# Shaping a two-helix minibinder for a VOC family protein

A phenylalanine sits in a target loop, with a helix on one side and a strand on the other. It marks the site studied here, on a VOC family protein from Actinomycetes.

Target sequence: MTVERINHVVLWVSDVNRSADFYCSVLGLSVIERHGDEKAFLRSPVSPNHHDLGLFRAARAEGAVPGAPGMYHTAWQCDALTDLVGIRERLIAADAFLGGTDHGATKSLYAKDPDGLEFEVMWLTPKETWVEGRQPLGPLDLEGELRRADNGCGDGAR

Starting binder, 66 residues: SEMERIKRLLAELNDKWERARQRLLDLELSGKTNTPEYREAKREFEEAMREERRAWKEYLRLKQAQ

In silico complex, binder last:
């Protein structure tokens, strides 16, 4: 007996409408339900879930302290490597982009939302390419990854 | 070319950002967040982030001009 996957997250945010606009703009989510300025529920257009993200208005300004117990970041998975290129452009335009990292098994973008909450947008490489053990860290080169996929075989990065 | 220069700069800046991020994380994991070292690491991280964002905006401007 086990769970299948994480289903959704709920964030305390300082301004629900601002955060909803942000996540819709950079992640392509849609608002599926809104309760005034107090709560919003968002879903990816390709998600099988009722909602993927909840945004609830925080009454207090205090956020998580780095290094203290709390949520470090959420991670959002894309189906195709080309999705990351477009999302990176959206994150840059929103002044939200922190940087990218190649973790080997994942290609990752890092960003902060309007409240400074960190999130990751990533693409998971095909499982047969994974290497056991400690994952390498390296500079992210999405354009190079796309060129290699086009030149080599076009096997997995679409 | 200008595009090739920007791409090389972005690779260098991303590597700088990654090192600054790791230094910041190491200090956080060791509980050294109320120290001069942490404040300097945070400044370095923020500078690296701003440099990379600026270079990405230039890259996108050049790409769209083509």
């Amino acid at each position: 007996m086990t769970v299948e996957r994480i289903n959704h997250v709920v964030l305390w945010v300082s301004d629900v409408n601002r955060s909803a606009d942000f996540y819709c703009s950079v992640l392509g989510l849609s608002v599926i339900e809104r309760h005034g300025d107090e709560k919003a529920f968002l879903r990816s257009p390709v998600s099988p879930n009722h909602h993927d993200l909840g945004l609830f208005r925080a009454a207090r300004a205090e956020g998580a302290v780095p290094g203290a117990p709390g949520m470090y970041h959420t991670a959002w998975q894309c189906d195709a490597l080309t999705d990351l290129v477009g999302i990176r452009e959206r994150l840059i335009a929103a002044d939200a982009f922190l940087g990218g990292t190649d973790h080997g098994a994942t290609k990752s973008l890092y960003a902060k939302d309007p409240d400074g909450l960190e999130f990751e947008v990533m693409w998971l490489t095909p499982k047969e390419t994974w290497v056991e053990g400690r994952q390498p860290l390296g500079p992210l080169d999405l354009e190079g990854e796309l060129r290699r996929a086009d030149n080599g075989c076009g096997d997995g990065a679409r | 070319s200008e595009m090739e220069r920007i791409k090389r700069l972005l690779a260098e800046l991303n590597d700088k950002w990654e090192r600054a991020r790791q230094r910041l994380l190491d200090l956080e994991l060791s509980g050294k967040t109320n120290t001069p070292e942490y404040r300097e690491a945070k400044r370095e991280f923020e500078e690296a982030m701003r440099e990379e964002r600026r270079a990405w905006k230039e890259y996108l401007r050049l790409k769209q001009a083509q």

Every structure and outcome below is computed, and none comes from an experiment. Each mutant is compared with the template, the best design so far. Changes are always in the binder, and the target's residues are marked as such.

## The second helix and its neighbours

Tyr38, on helix 2, only grazes target Pro66. What does Tyr38→Ala do?

Prediction: The modelled interaction gets weaker. Alanine makes no lasting contact, and binder Asn14 loses its hydrogen bond to the backbone of target Leu140. The tyrosine may help position the binder.

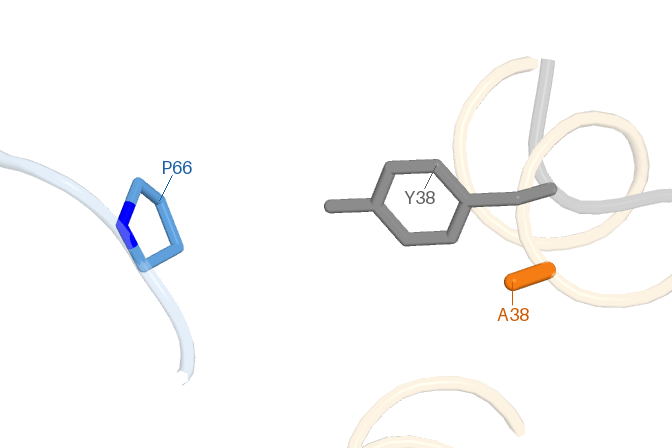
Tyr38→Ala beside target Pro66, with the old side chain gray, the new one orange and target residues blue. The close-ups each come from a single predicted structure, whose polar contacts are dashed; the discussion ignores those that don't recur across predictions.

Glu18, on helix 1, hydrogen-bonds to target Thr101, while Trp56, on helix 2, rests against target Arg88, Ile92 and Phe97. How does Glu18→Asp + Trp56→Thr fare?

Prediction: Predicted affinity decreases sharply, and the binder cannot be placed reliably. Shorter side chains may fall short of both patches, though their effects cannot be separated.

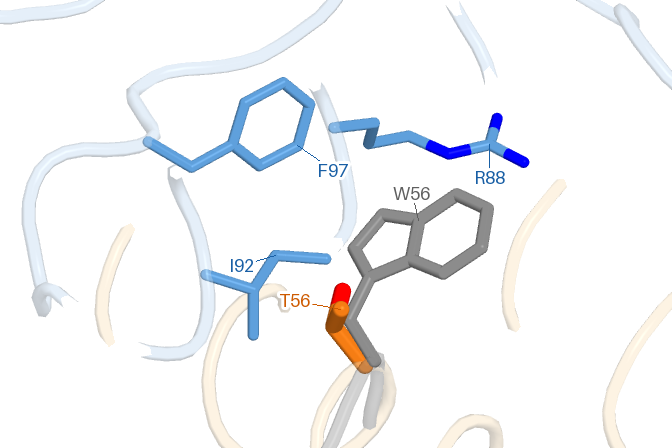
Trp56→Thr, laid onto the template's pose, with target Arg88, Ile92 and Phe97.

On helix 2, Lys57 lies against target Ile92 and forms a salt bridge with target Asp95; Tyr59 brushes target Glu143. What follows from Lys57→Gly + Tyr59→Asn?

Prediction: The pair is predicted to impair binding severely, leaving no dependable pose. Losing the salt bridge could contribute, as could placing two poor helix formers close together.

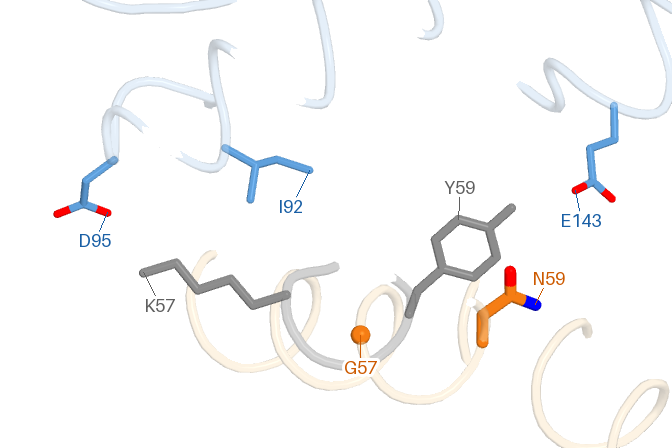
Lys57→Gly + Tyr59→Asn with target Ile92, Asp95 and Glu143.

Back at the light contact with target Pro66, what about a long polar side chain, Tyr38→Gln?

Prediction: This is predicted to diminish binding. Glutamine finds no steady partner, so length and polarity apparently cannot replace tyrosine.

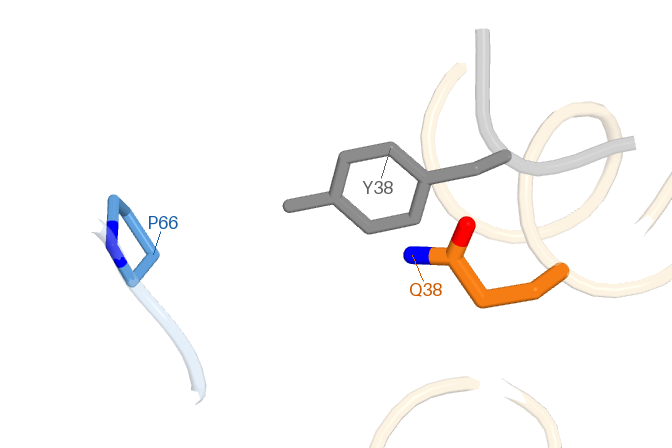
Tyr38→Gln beside target Pro66.

And Tyr38→Phe, which keeps the ring near target Pro66 and removes the hydroxyl?

Prediction: Again the modelled interaction gets weaker, and the contact fades. All three replacements lack the phenolic hydroxyl, which may matter, but the contacts do not show why.

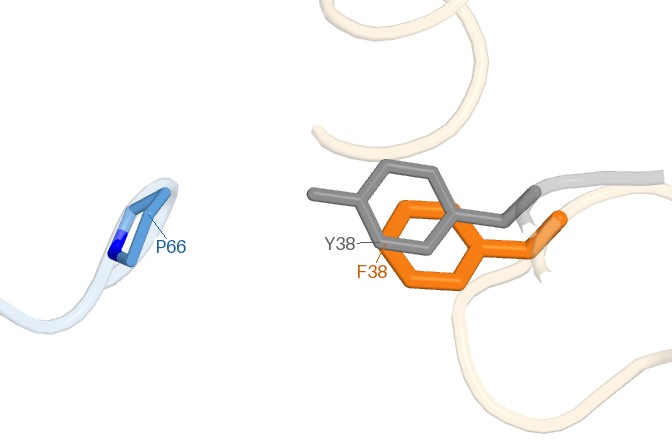
Tyr38→Phe beside target Pro66.

Leu60, late in helix 2, sits against Glu89 and Ile92 of a target helix. What happens with Leu60→Tyr?

Prediction: The change is predicted to improve binding, and this mutant becomes the template. Tyrosine keeps both contacts and adds a hydrogen bond to target Arg88, although binder Lys63 loses its salt bridge with target Glu89. A ring with a polar tip seems suited to this partly greasy, partly charged surface.

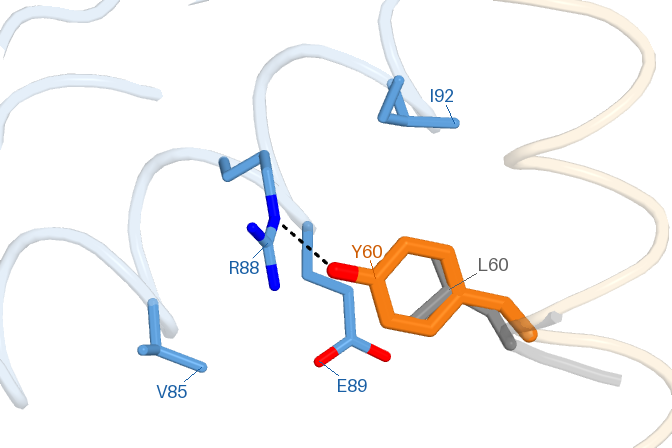
Leu60→Tyr with target Val85, Arg88, Glu89 and Ile92.

## Charged side chains on both helices

Glu18 bonds to target Thr101 and touches target Leu137, while Lys57 pairs with target Asp95. What comes of reversing both charges, Glu18→Lys + Lys57→Glu?

Prediction: Predicted affinity decreases steeply, and the pose becomes uncertain. Glu57 would face a like charge, and Lys18 cannot accept a hydrogen bond through its side chain; either could be responsible.

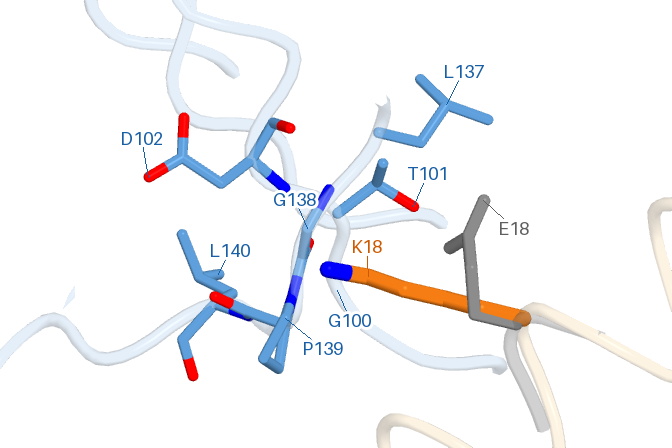
Glu18→Lys, laid onto the template's pose, with target Thr101, Leu137 and nearby residues.

Arg53, on helix 2, hydrogen-bonds to the backbone of target Asp95 and Phe97. How does Arg53→Tyr compare?

Prediction: It is predicted to be strongly deleterious, with no trustworthy placement of the binder. Arginine can donate hydrogen bonds to several backbone carbonyls at once, which a stiff ring with one hydroxyl probably cannot imitate.

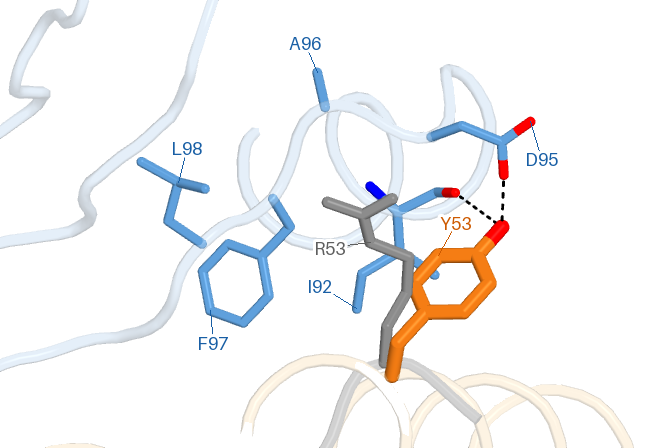
Arg53→Tyr with target Ile92, Asp95, Ala96, Phe97 and Leu98.

Lys7, early in helix 1, lay near target Arg147 in the starting design and has no steady contact in the template. What does Lys7→Leu bring?

Prediction: The modelled interaction gets stronger, and the change is carried forward. Leucine makes no steady contact either, so the reason is unclear. It may relieve repulsion between positive charges or stabilize the helix.

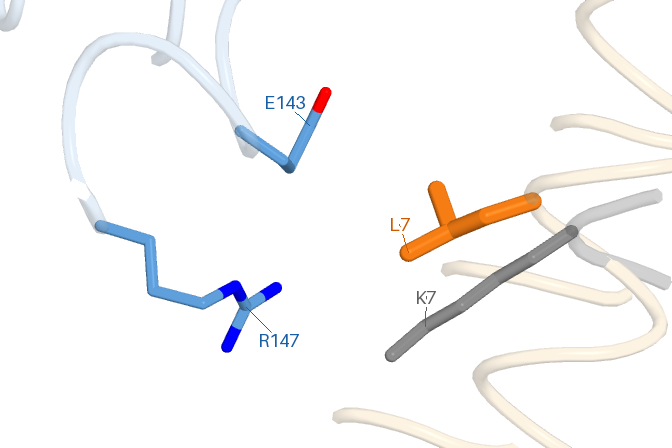
Lys7→Leu with target Glu143 and Arg147.

## The rim and the target strand

Ala11, on helix 1, just reaches target Pro139. What is the effect of Ala11→Asn?

Prediction: It is predicted to be neutral, so the template stays. Asparagine skims target Pro139, Leu140 and Asp141, probably too lightly to count.

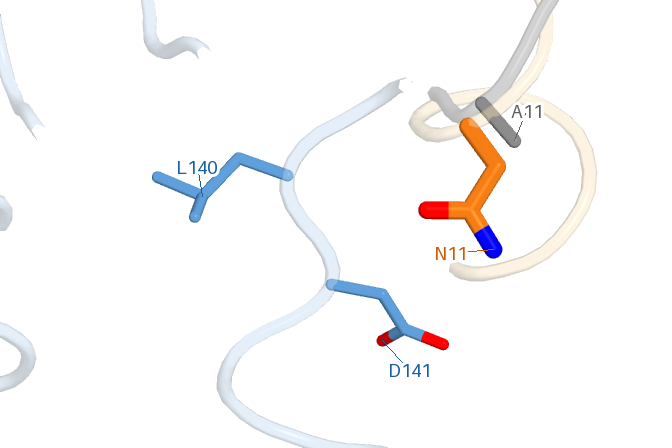
Ala11→Asn with target Leu140 and Asp141.

Thr33, in the loop between the binder's helices, grazes target Pro66. What about Thr33→Val?

Prediction: Predicted affinity holds about level, and Thr33 remains. The similarly shaped valine makes the same faint contact, suggesting that the hydroxyl adds little.

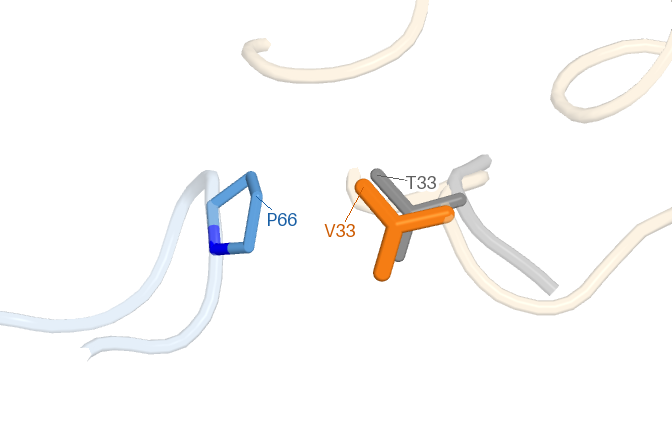
Thr33→Val beside target Pro66.

Phe45 and Met49, on helix 2, both lean on Leu98 in a target strand. What results from Phe45→Gly + Met49→Ala?

Prediction: Together they are predicted to boost binding, and both enter the template. Gly45 loses contact, while Ala49 still meets target Leu98. Binder Glu52 now reaches target Phe97, Trp17 regains target Tyr110, and Arg21 recovers a salt bridge with target Glu118. However, binder Asn14, Trp17 and Arg53 each lose a hydrogen bond to the target backbone. Less bulk may let the helices settle differently, but neither change can be credited alone.

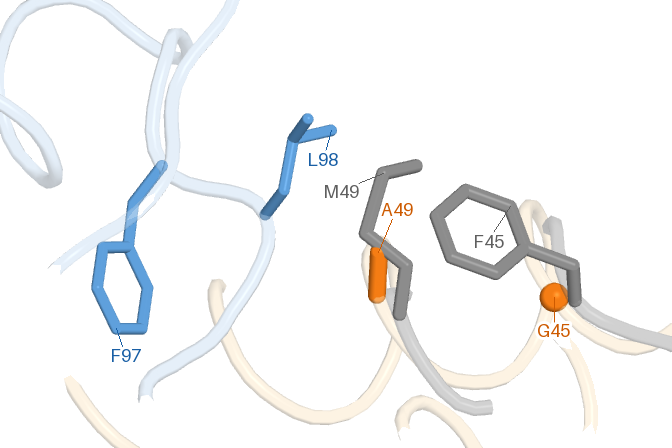
Phe45→Gly + Met49→Ala with target Phe97 and Leu98.

In this template, Ala11 has no steady target contact. How does Ala11→Asn fare here?

Prediction: The modelled interaction is essentially unchanged, and alanine stays. Asparagine finds no lasting partner, as expected for a position on the rim.

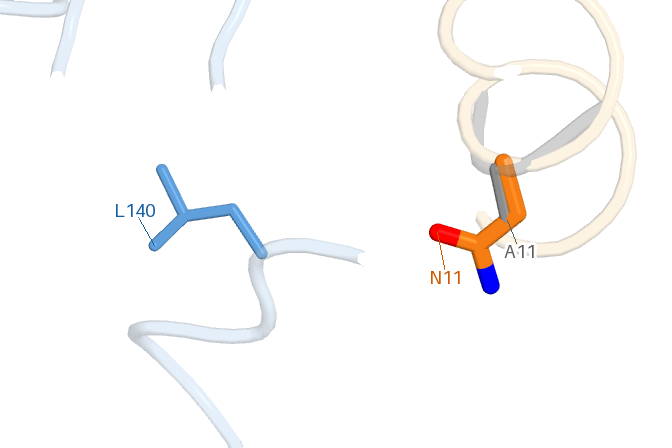
Ala11→Asn near target Leu140.

## Around target Phe97 and Tyr72

Trp56 spans target Arg88, Ile92 and Phe97. What does Trp56→Leu do on its own?

Prediction: It is predicted to diminish binding greatly. Leucine touches the same residues, but binder Tyr60 slips off target Ile92, and Arg53 replaces Lys57 in the salt bridge with target Asp95. Gains on helix 1 do not compensate. Tryptophan's broad ring probably fills this patch and supports its neighbours as a smaller side chain cannot.

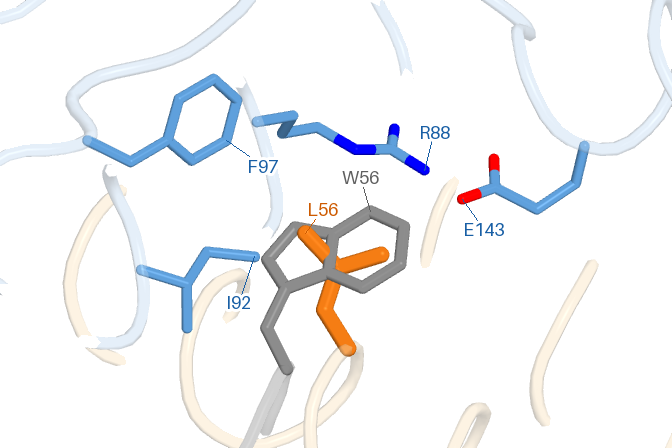
Trp56→Leu with target Arg88, Ile92, Phe97 and Glu143.

Glu28, on helix 1, lies against target Pro66. What follows the charge reversal Glu28→Arg?

Prediction: Predicted affinity hardly moves, and the template stands. Arginine brushes target Tyr72 instead, binder Arg21 hydrogen-bonds to that tyrosine, and binder Tyr38 settles against target Pro66. This edge seems to accept either charge.

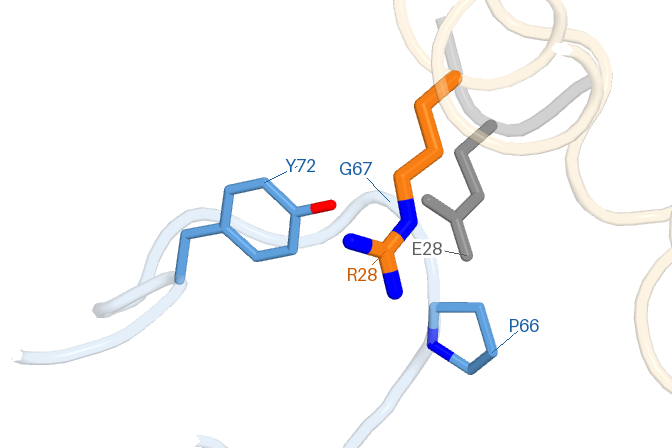
Glu28→Arg with target Pro66, Gly67 and Tyr72.

With Glu18 bonded to target Thr101 and Trp56 covering the Phe97 patch, what happens in Glu18→Val + Trp56→Leu?

Prediction: The modelled interaction gets much weaker. Val18 meets target Gly138 in place of Thr101, Leu56 misses target Phe97, and the Lys57 salt bridge disappears. Leu56 alone was very costly, so valine's share is unknown.

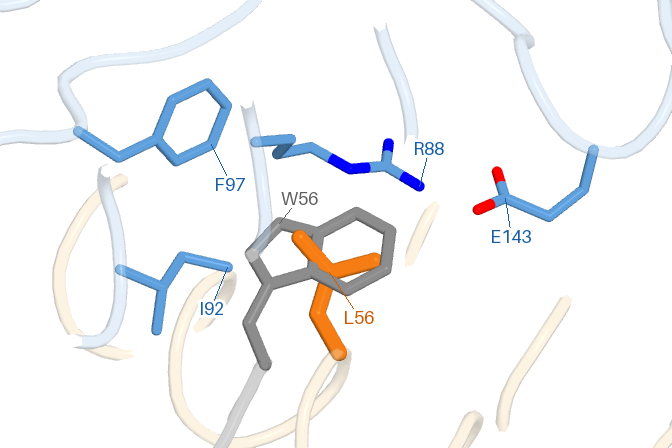
Trp56→Leu, from the mutant with Val18, beside target Arg88, Ile92, Phe97 and Glu143.

Gln64, near the end of helix 2, has no steady contact. What if it changes along with that same tryptophan, in Trp56→Leu + Gln64→Arg?

Prediction: This pair is predicted to impair binding heavily. Arg64 finds no partner, and although Leu56 keeps the tryptophan's neighbours, binder Arg53 leaves target Ile92. The missing ring is again the likely cause.

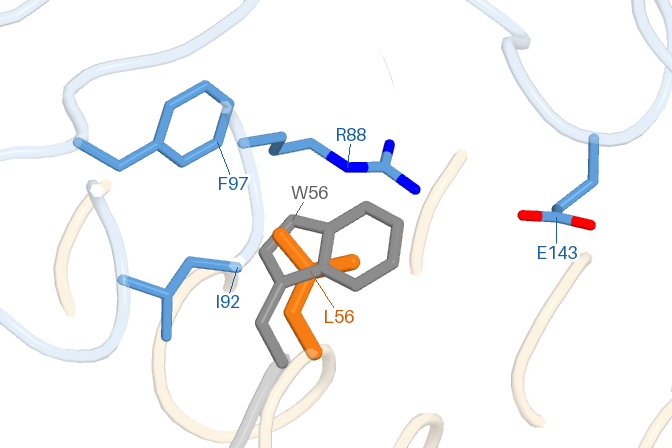
Trp56→Leu, from the mutant with Arg64, beside target Arg88, Ile92, Phe97 and Glu143.

Leu25, on helix 1, makes glancing contact with target Tyr72. What does Leu25→Lys do?

Prediction: It is predicted to be neutral and is not kept. Lysine lies more fully against the ring, its carbon chain perhaps standing in for leucine.

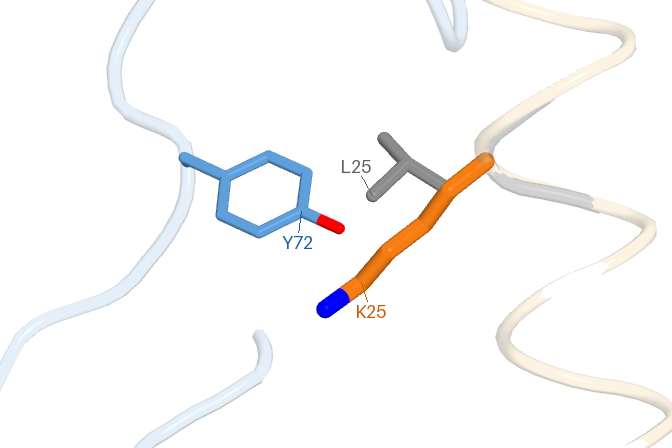
Leu25→Lys beside target Tyr72.

Arg21, on helix 1, rests on target Tyr110 and pairs with target Glu118. How does Arg21→Lys compare?

Prediction: Predicted affinity stays much the same, and arginine is retained. Lysine gives up the tyrosine contact but keeps the salt bridge, suggesting that the charge matters more than the shape.

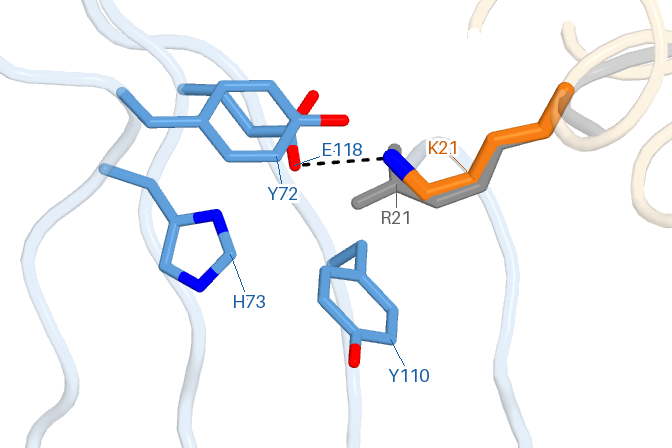
Arg21→Lys with target Tyr72, His73, Tyr110 and Glu118.

## The whole interface

The best design carries Lys7→Leu + Phe45→Gly + Met49→Ala + Leu60→Tyr. Its modelled interaction is far stronger than the starting design's, and its interface is predicted with confidence.

Final binder: SEMERILRLLAELNDKWERARQRLLDLELSGKTNTPEYREAKREGEEAAREERRAWKEYYRLKQAQ

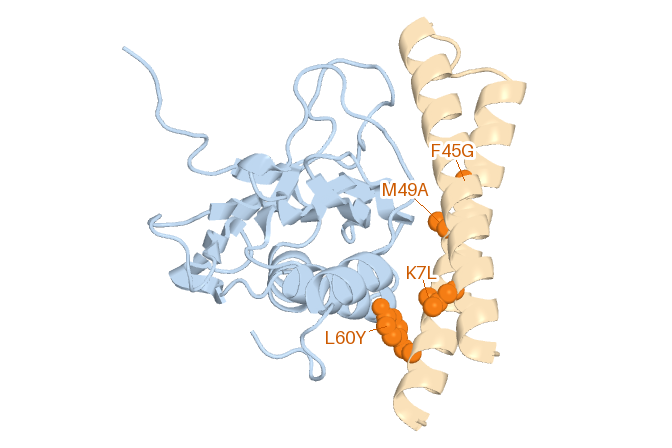
The final complex, with the target pale blue, the binder pale orange and side chains that differ from the start as orange spheres.

The predictions favor a binder whose second helix covers target Arg88, Ile92 and Phe97. That calls for tryptophan at binder position 56, arginine at 53 to bond with the loop backbone, and tyrosine at 60 to combine packing with a hydrogen bond. Small residues at 45 and 49, taken together, are favored opposite target Leu98, as are leucine over lysine at 7 and tyrosine at 38.

On helix 1, arginine or lysine at 21 suits target Glu118. Binder Asn14 and Trp17 engage the strand around target Gly100, though neither was varied. Binder Glu18 and Lys57 look worth keeping for target Thr101 and Asp95, but were only changed in pairs. Positions 11, 25, 28 and 33 tolerate the replacements tried. Above all, the predictions argue against shrinking Trp56 or trading Arg53 for tyrosine.